Scientist: A phenylalanine sits beside an aspartate in the last helix of our target, a putative pterin-4-alpha-carbinolamine dehydratase from Chloroflexota. The site also takes in nearby strands and loops.

The target: MNETDLLNRHPVELPAGTPTLTPDAVEKMLPLVPGWDLADEGKGLHRRQRFADFVSAIAFVNRVAELAEVEQHHPDIHVTGYRWLDLDLSTHSIGGLSDNDFIMAAKINRLFDEAA

The starting nanobody: EVQLLESGGGLVQAGDSLRLSCAASGRTSSTFAFGWFRQAPGKEREFVAAITQSGGSTYYADSVKGRFTISRDNAKNTVYLQMNSLKPEDTAIYYCAALLVLRPLSEVGEEDFDYWGQGTQVTVSS

Modelled complex:
Amino acid sequence: MNETDLLNRHPVELPAGTPTLTPDAVEKMLPLVPGWDLADEGKGLHRRQRFADFVSAIAFVNRVAELAEVEQHHPDIHVTGYRWLDLDLSTHSIGGLSDNDFIMAAKINRLFDEAA
Amino acid sequence: EVQLLESGGGLVQAGDSLRLSCAASGRTSSTFAFGWFRQAPGKEREFVAAITQSGGSTYYADSVKGRFTISRDNAKNTVYLQMNSLKPEDTAIYYCAALLVLRPLSEVGEEDFDYWGQGTQVTVSS
């Protein structure tokens, strides 16, 4: 699996009881989503980004919101210190990480590249 | 907290190719945009190329466009500069630099980059 494969996929609703990704699967997928680190004892993905100002941070948040609404998989979004953005991804229905989180991380990374 | 180490420099003849590497350490390399700069003897340091955090977009100085290619391997925390069709005018010390702030790379200057390598010498003879 490569980044292009993630970008061509879409999050899907996962039934309760679906297993979370194994640590080995996570280790192989993390390099496909640069800038994201494991968080919440391996149950989430986290990315932190500094922006030049508040307006540019909020503009980016709106881009993420549009993407998340289309894909129906939503990160937690925190803007602190007026120019710092923290994004957290997890699949709450299964209590950890799924392919959905990596799919969204890859698509959000495309938004980061477009803003640069 | 982040260290950058350039390698791959050397002496080559005009028309040759050379590949520079920039190894990043400190666990934060994948959250940075990277740039290559160069400084020829007696001149100010100038922009060469830049690449975004995920590697999706690249930017080049007009003097190297079409001849140089910047790329990155995030699994290895390494940035590359492939230099083809080298000219004596490309002779310089080449520096790798890293930028933490997300903003359009067309709007950043040398002073915005947070971390710098020590440089690697490239000499192109005629």

Both are numbered sequentially, without an antibody scheme. What evidence do we have?

Colleague: Every structure and outcome is computed, and none rests on a binding measurement.

Scientist: What does Tyr59 to Phe do in the binder's CDR2?

Colleague: The mutant ranks about the same, so the start remains the current lead. Removing the hydroxyl costs a hydrogen bond to the backbone of target Ala116, which seems dispensable.

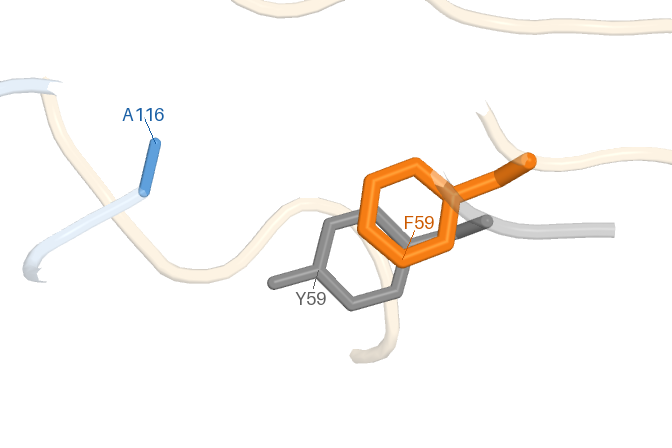
Tyr59 to Phe near Ala116, with the old side chain gray, the new one orange and target residues blue. Dashes in these pictures mark polar contacts in a single prediction; the text counts only contacts that most of the models share.

Scientist: And Tyr59 to Asn with Leu102 to Met in CDR3?

Colleague: That ranks worse. Leu102 normally rests against target Gln49, Phe51, Phe112, Ala115 and Ala116, and pairs its backbone with Arg50. The mutant has no reliable pose, and either change could be responsible.

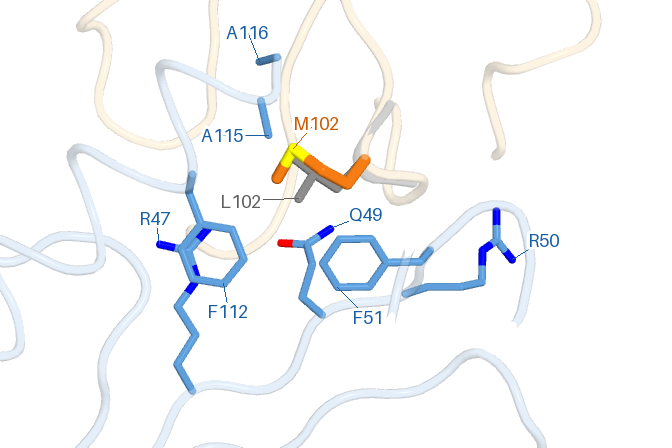
Leu102 to Met, with target Gln49, Phe51 and Phe112.

Scientist: What about Ser30 to Asn in CDR1?

Colleague: It is level by the score and is not kept. Serine lies against target Pro34 and hydrogen-bonds to the Gly35 backbone, whereas asparagine only grazes Gly35. Those contacts apparently contribute little.

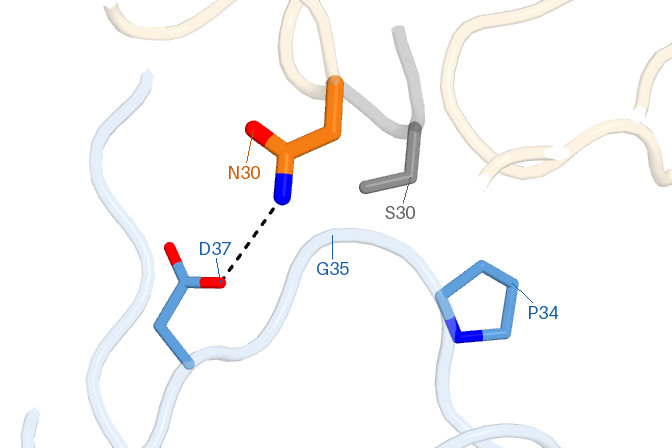
Ser30 to Asn, with target Pro34, Gly35 and Asp37.

Scientist: How does Pro104 to Ile in CDR3 fare?

Colleague: It is a far poorer predicted binder, with no dependable pose. Proline only brushes target Ala115 and Ala116, so contacts hardly explain this. Its ring may hold the loop in shape.

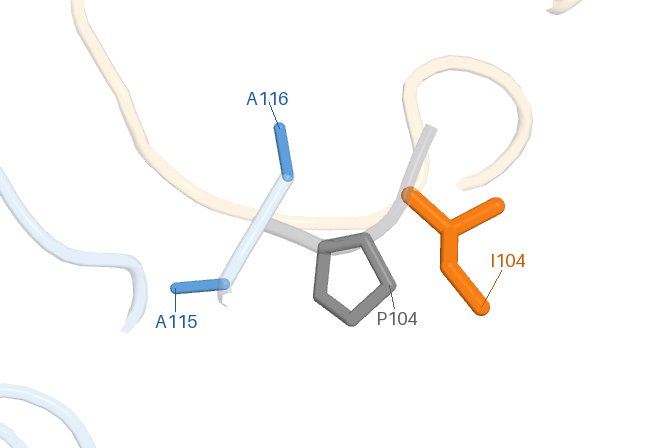
Pro104 to Ile, with target Ala115 and Ala116.

Scientist: Suppose we combine Ser30 to Pro, Gly56 to Thr in CDR2 and Leu102 to Tyr?

Colleague: The mutant is inferior by the score, and its placement is uncertain. Gly56 has a backbone hydrogen bond to target Asp113 that threonine might disturb, and tyrosine might crowd leucine's space, but the three changes cannot be separated.

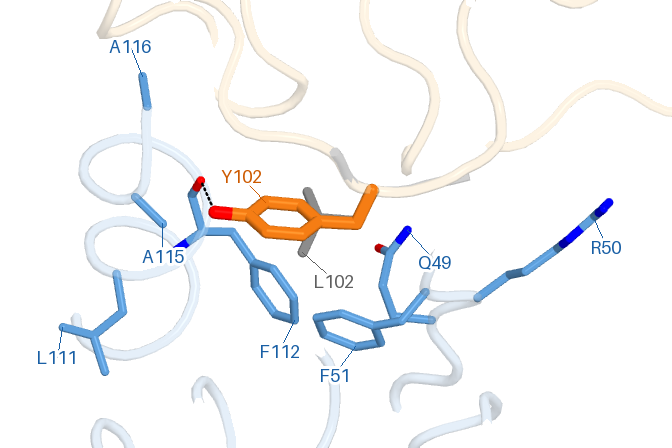
Leu102 to Tyr, with target Phe51, Phe112 and Ala115.

Scientist: And Leu102 to Met alone?

Colleague: It ranks far worse, again without a trustworthy pose. Methionine is hydrophobic too, but longer and more flexible, so the patch around target Phe51 and Phe112 may prefer a compact, branched side chain.

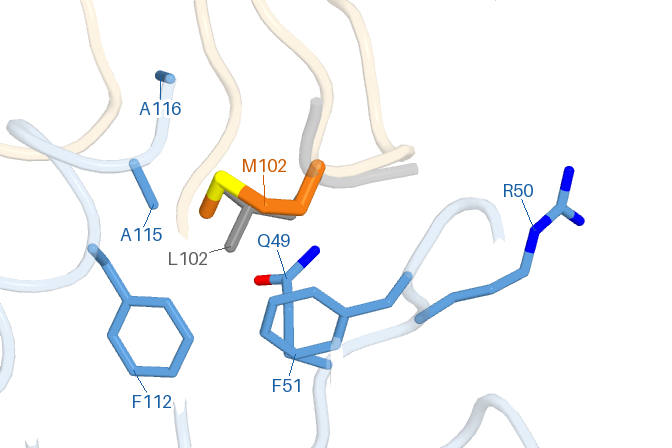
Leu102 to Met, with target Arg50, Phe51 and Phe112.

Scientist: What of Thr52 to Asp with Gly55 to Glu, both in CDR2?

Colleague: That is a much poorer predicted binder. In the current lead, Thr52 hydrogen-bonds to target Asp113 and Gly55 skims it. No convincing pose emerges, plausibly because the added carboxylates repel that aspartate.

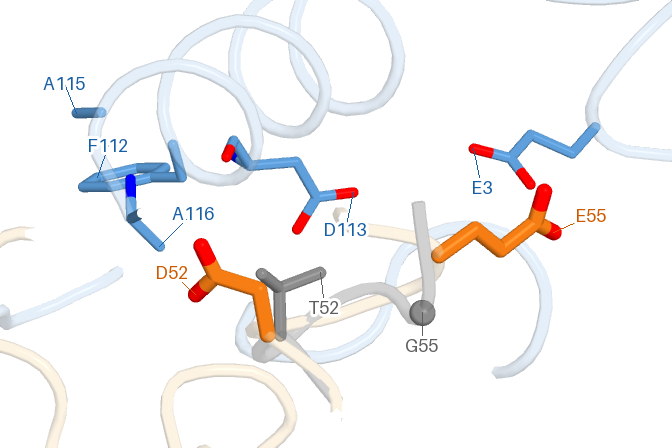
Thr52 to Asp and Gly55 to Glu, laid onto the earlier design's pose, with target Glu3 and Asp113.

Scientist: How about Phe32 to Tyr in CDR1 with Leu102 to Val?

Colleague: This ranks better and becomes the current lead. The shorter valine gives up target Ala115 and Ala116 but keeps Gln49, Phe51, Phe112 and the Arg50 backbone pairing. Neither ring at 32 makes steady contact. Binder Asp114 gains a salt bridge to Arg50, while CDR2 loses some contact with Asp113. Neither change can take sole credit.

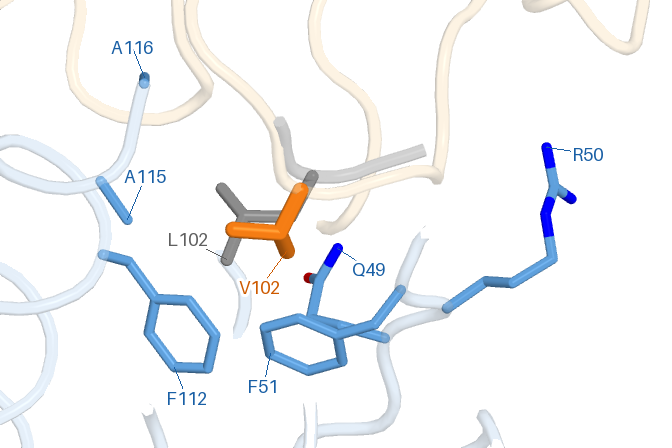
Leu102 to Val, with target Gln49, Phe51 and Phe112.

Scientist: And Gln53 to Trp in CDR2, with Glu107 to Asp and Gly109 to Arg in CDR3?

Colleague: The mutant is superior by the score, so all three carry forward. Trp53 only grazes target Pro34 and Gly35, and positions 107 and 109 make no lasting contact before or after. The pose shifts, however: CDR1 leaves Gly35, binder Ser29 hydrogen-bonds to target Asp37, and Ser30 and Tyr32 reach Gln49. The benefit may come from that repositioning.

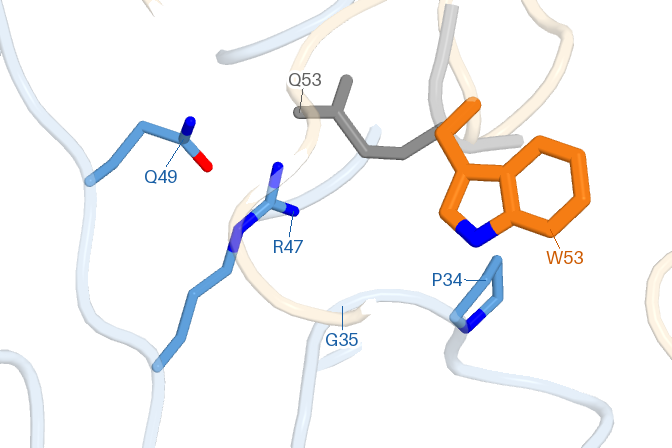
Gln53 to Trp, with target Pro34, Gly35, Arg47 and Gln49.

Scientist: What happens with Thr52 to Ser and Gly56 to Ala?

Colleague: It ranks far worse than the current lead. Both positions lose their hydrogen bonds to target Asp113, and CDR1 slips back toward Gly35. Serine still has a hydroxyl, so threonine's methyl may help orient it, or alanine may strain a turn that needs glycine.

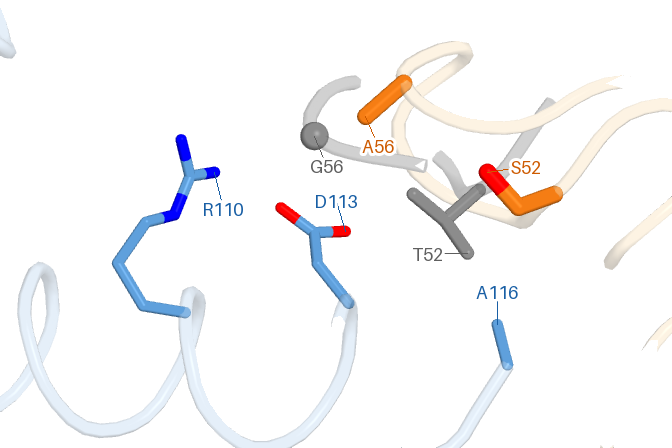
Thr52 to Ser and Gly56 to Ala, with target Arg110, Asp113 and Ala116.

Scientist: And Ser54 to Glu in CDR2 with Val101 to Ile in CDR3?

Colleague: That is a poorer predicted binder. Isoleucine meets the same target residues as valine: Arg50, Phe51 and Ala52. Glutamate keeps serine's contact with target Asn109 and adds a salt bridge to Arg47, but sits close to Asp113. Repulsion there may outweigh the bridge.

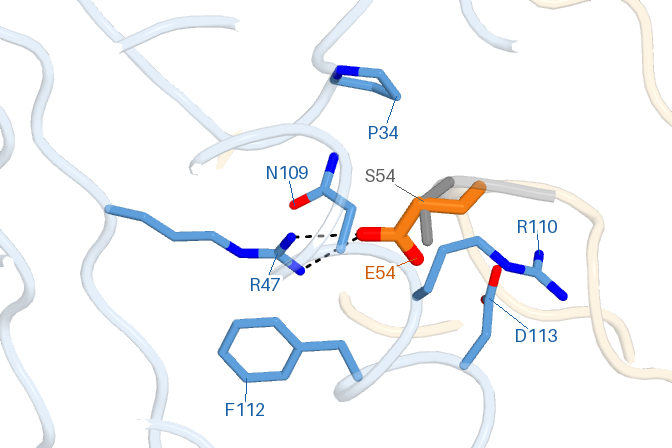
Ser54 to Glu, with target Arg47, Asn109 and Asp113.

Scientist: What about Gly55 to Asn with Leu100 to Phe in CDR3?

Colleague: The pair is inferior by the score. Asn55 gains a hydrogen bond to target Glu3 and settles against Asn109 and Asp113. But Phe100 lacks leucine's backbone hydrogen bond to Gln49, and binder Val101 comes off Arg50. The ring may be displacing CDR3 from the strand.

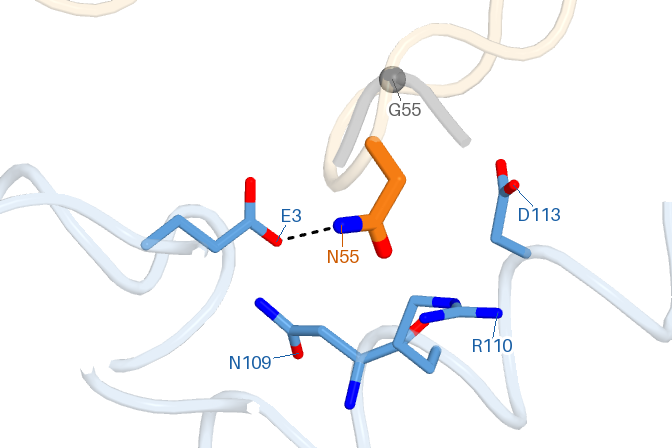
Gly55 to Asn, with target Glu3, Asn109 and Asp113.

Scientist: And Ser30 to Gly with Ser57 to Arg in CDR2?

Colleague: This is a better predicted binder and takes over as the current lead. Gly30 keeps the hydrogen bond to target Gln49, which uses only the binder's backbone. Arg57 loses serine's hydrogen bond to the Asp113 backbone but lies across both Asp113 and Ala116. Its positive charge may suit this acidic helix end, though no salt bridge appears and its effect is not isolated.

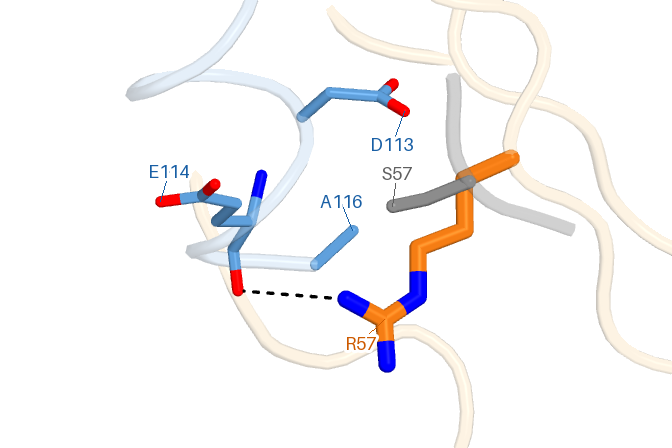
Ser57 to Arg, with target Asp113, Glu114 and Ala116.

Scientist: What does Trp53 to Phe do?

Colleague: It ranks better and is kept. Tryptophan only brushes target Pro34, while phenylalanine sits against Pro34 and Gly35, suggesting that the smaller ring fits this loop more closely. Binder Ser54 also trades Arg47 and Asn109 for a hydrogen bond to Asp113, and Thr52 regains its packing there.

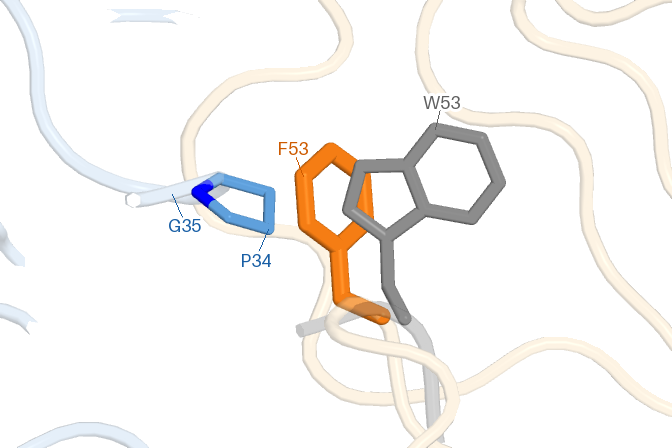
Trp53 to Phe, with target Pro34 and Gly35.

Scientist: How does Gly56 to Arg with Val102 to Leu fare?

Colleague: It ranks worse. Arg56 forms a salt bridge with target Glu3 but approaches the like-charged Arg110. Leucine reaches Ala115 again, while binder Tyr32 loses Phe112 and Gly30 loses Gln49. Either the repulsion or the added bulk could be unseating CDR1.

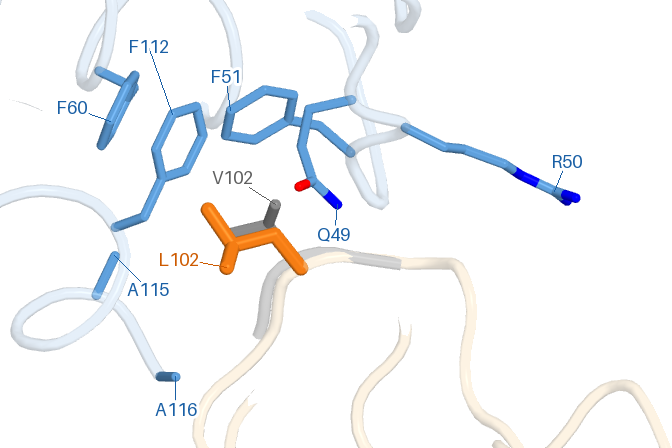
Val102 to Leu, with target Phe51, Phe112 and Ala115.

Scientist: And Tyr32 to Gln?

Colleague: That mutant is inferior by the score. In the current lead, Tyr32 nestles against target Gln49, Phe112 and Ala116 and hydrogen-bonds to the backbones of the latter two. Glutamine keeps only the bond to Phe112, and binder Arg57 loses its packing too. The ring seems to matter as well as the polar tip.

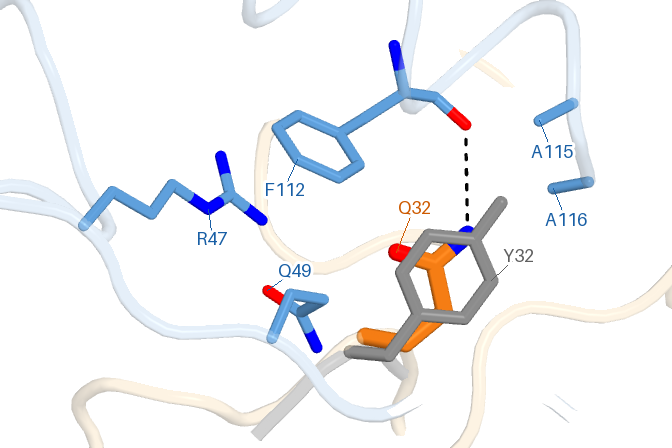
Tyr32 to Gln, with target Gln49, Phe112 and Ala116.

Scientist: Which design comes out best overall?

Colleague: The lead that emerges from Trp53 to Phe. It is a far better predicted binder than the start, with a confidently modelled interface. It carries Gly30, Tyr32, Phe53, Arg57, Val102, Asp107 and Arg109.

Its sequence: EVQLLESGGGLVQAGDSLRLSCAASGRTSGTYAFGWFRQAPGKEREFVAAITFSGGRTYYADSVKGRFTISRDNAKNTVYLQMNSLKPEDTAIYYCAALLVVRPLSDVREEDFDYWGQGTQVTVSS

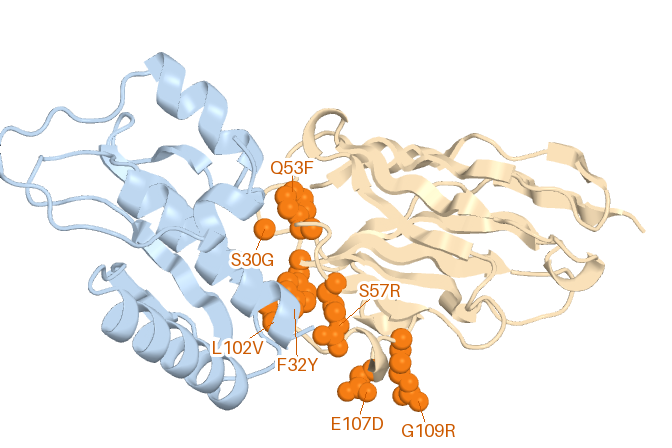
The final complex, with the target pale blue, the binder pale orange and side chains differing from the start as orange spheres.

Scientist: So what does this target want from a binder?

Colleague: The predictions favor a compact, branched hydrophobic residue at binder position 102, against target Phe51 and Phe112, with its backbone paired to Arg50. Binder Val101 and Asp114 also hold that arginine, by packing and a salt bridge. Position 32 suits tyrosine, which offers the helix end both a ring and a hydroxyl, and 53 suits phenylalanine against target Pro34 and Gly35. Target Asp113 is best met by small hydroxyl side chains, Thr52 and Ser54, with Arg57 alongside.

They argue against methionine at 102 and against replacing Pro104 with isoleucine. With less certainty, since these changes come in combinations, they discourage acidic residues near target Asp113, aromatic rings at binder 100 or 102, and replacing Gly55 or Gly56.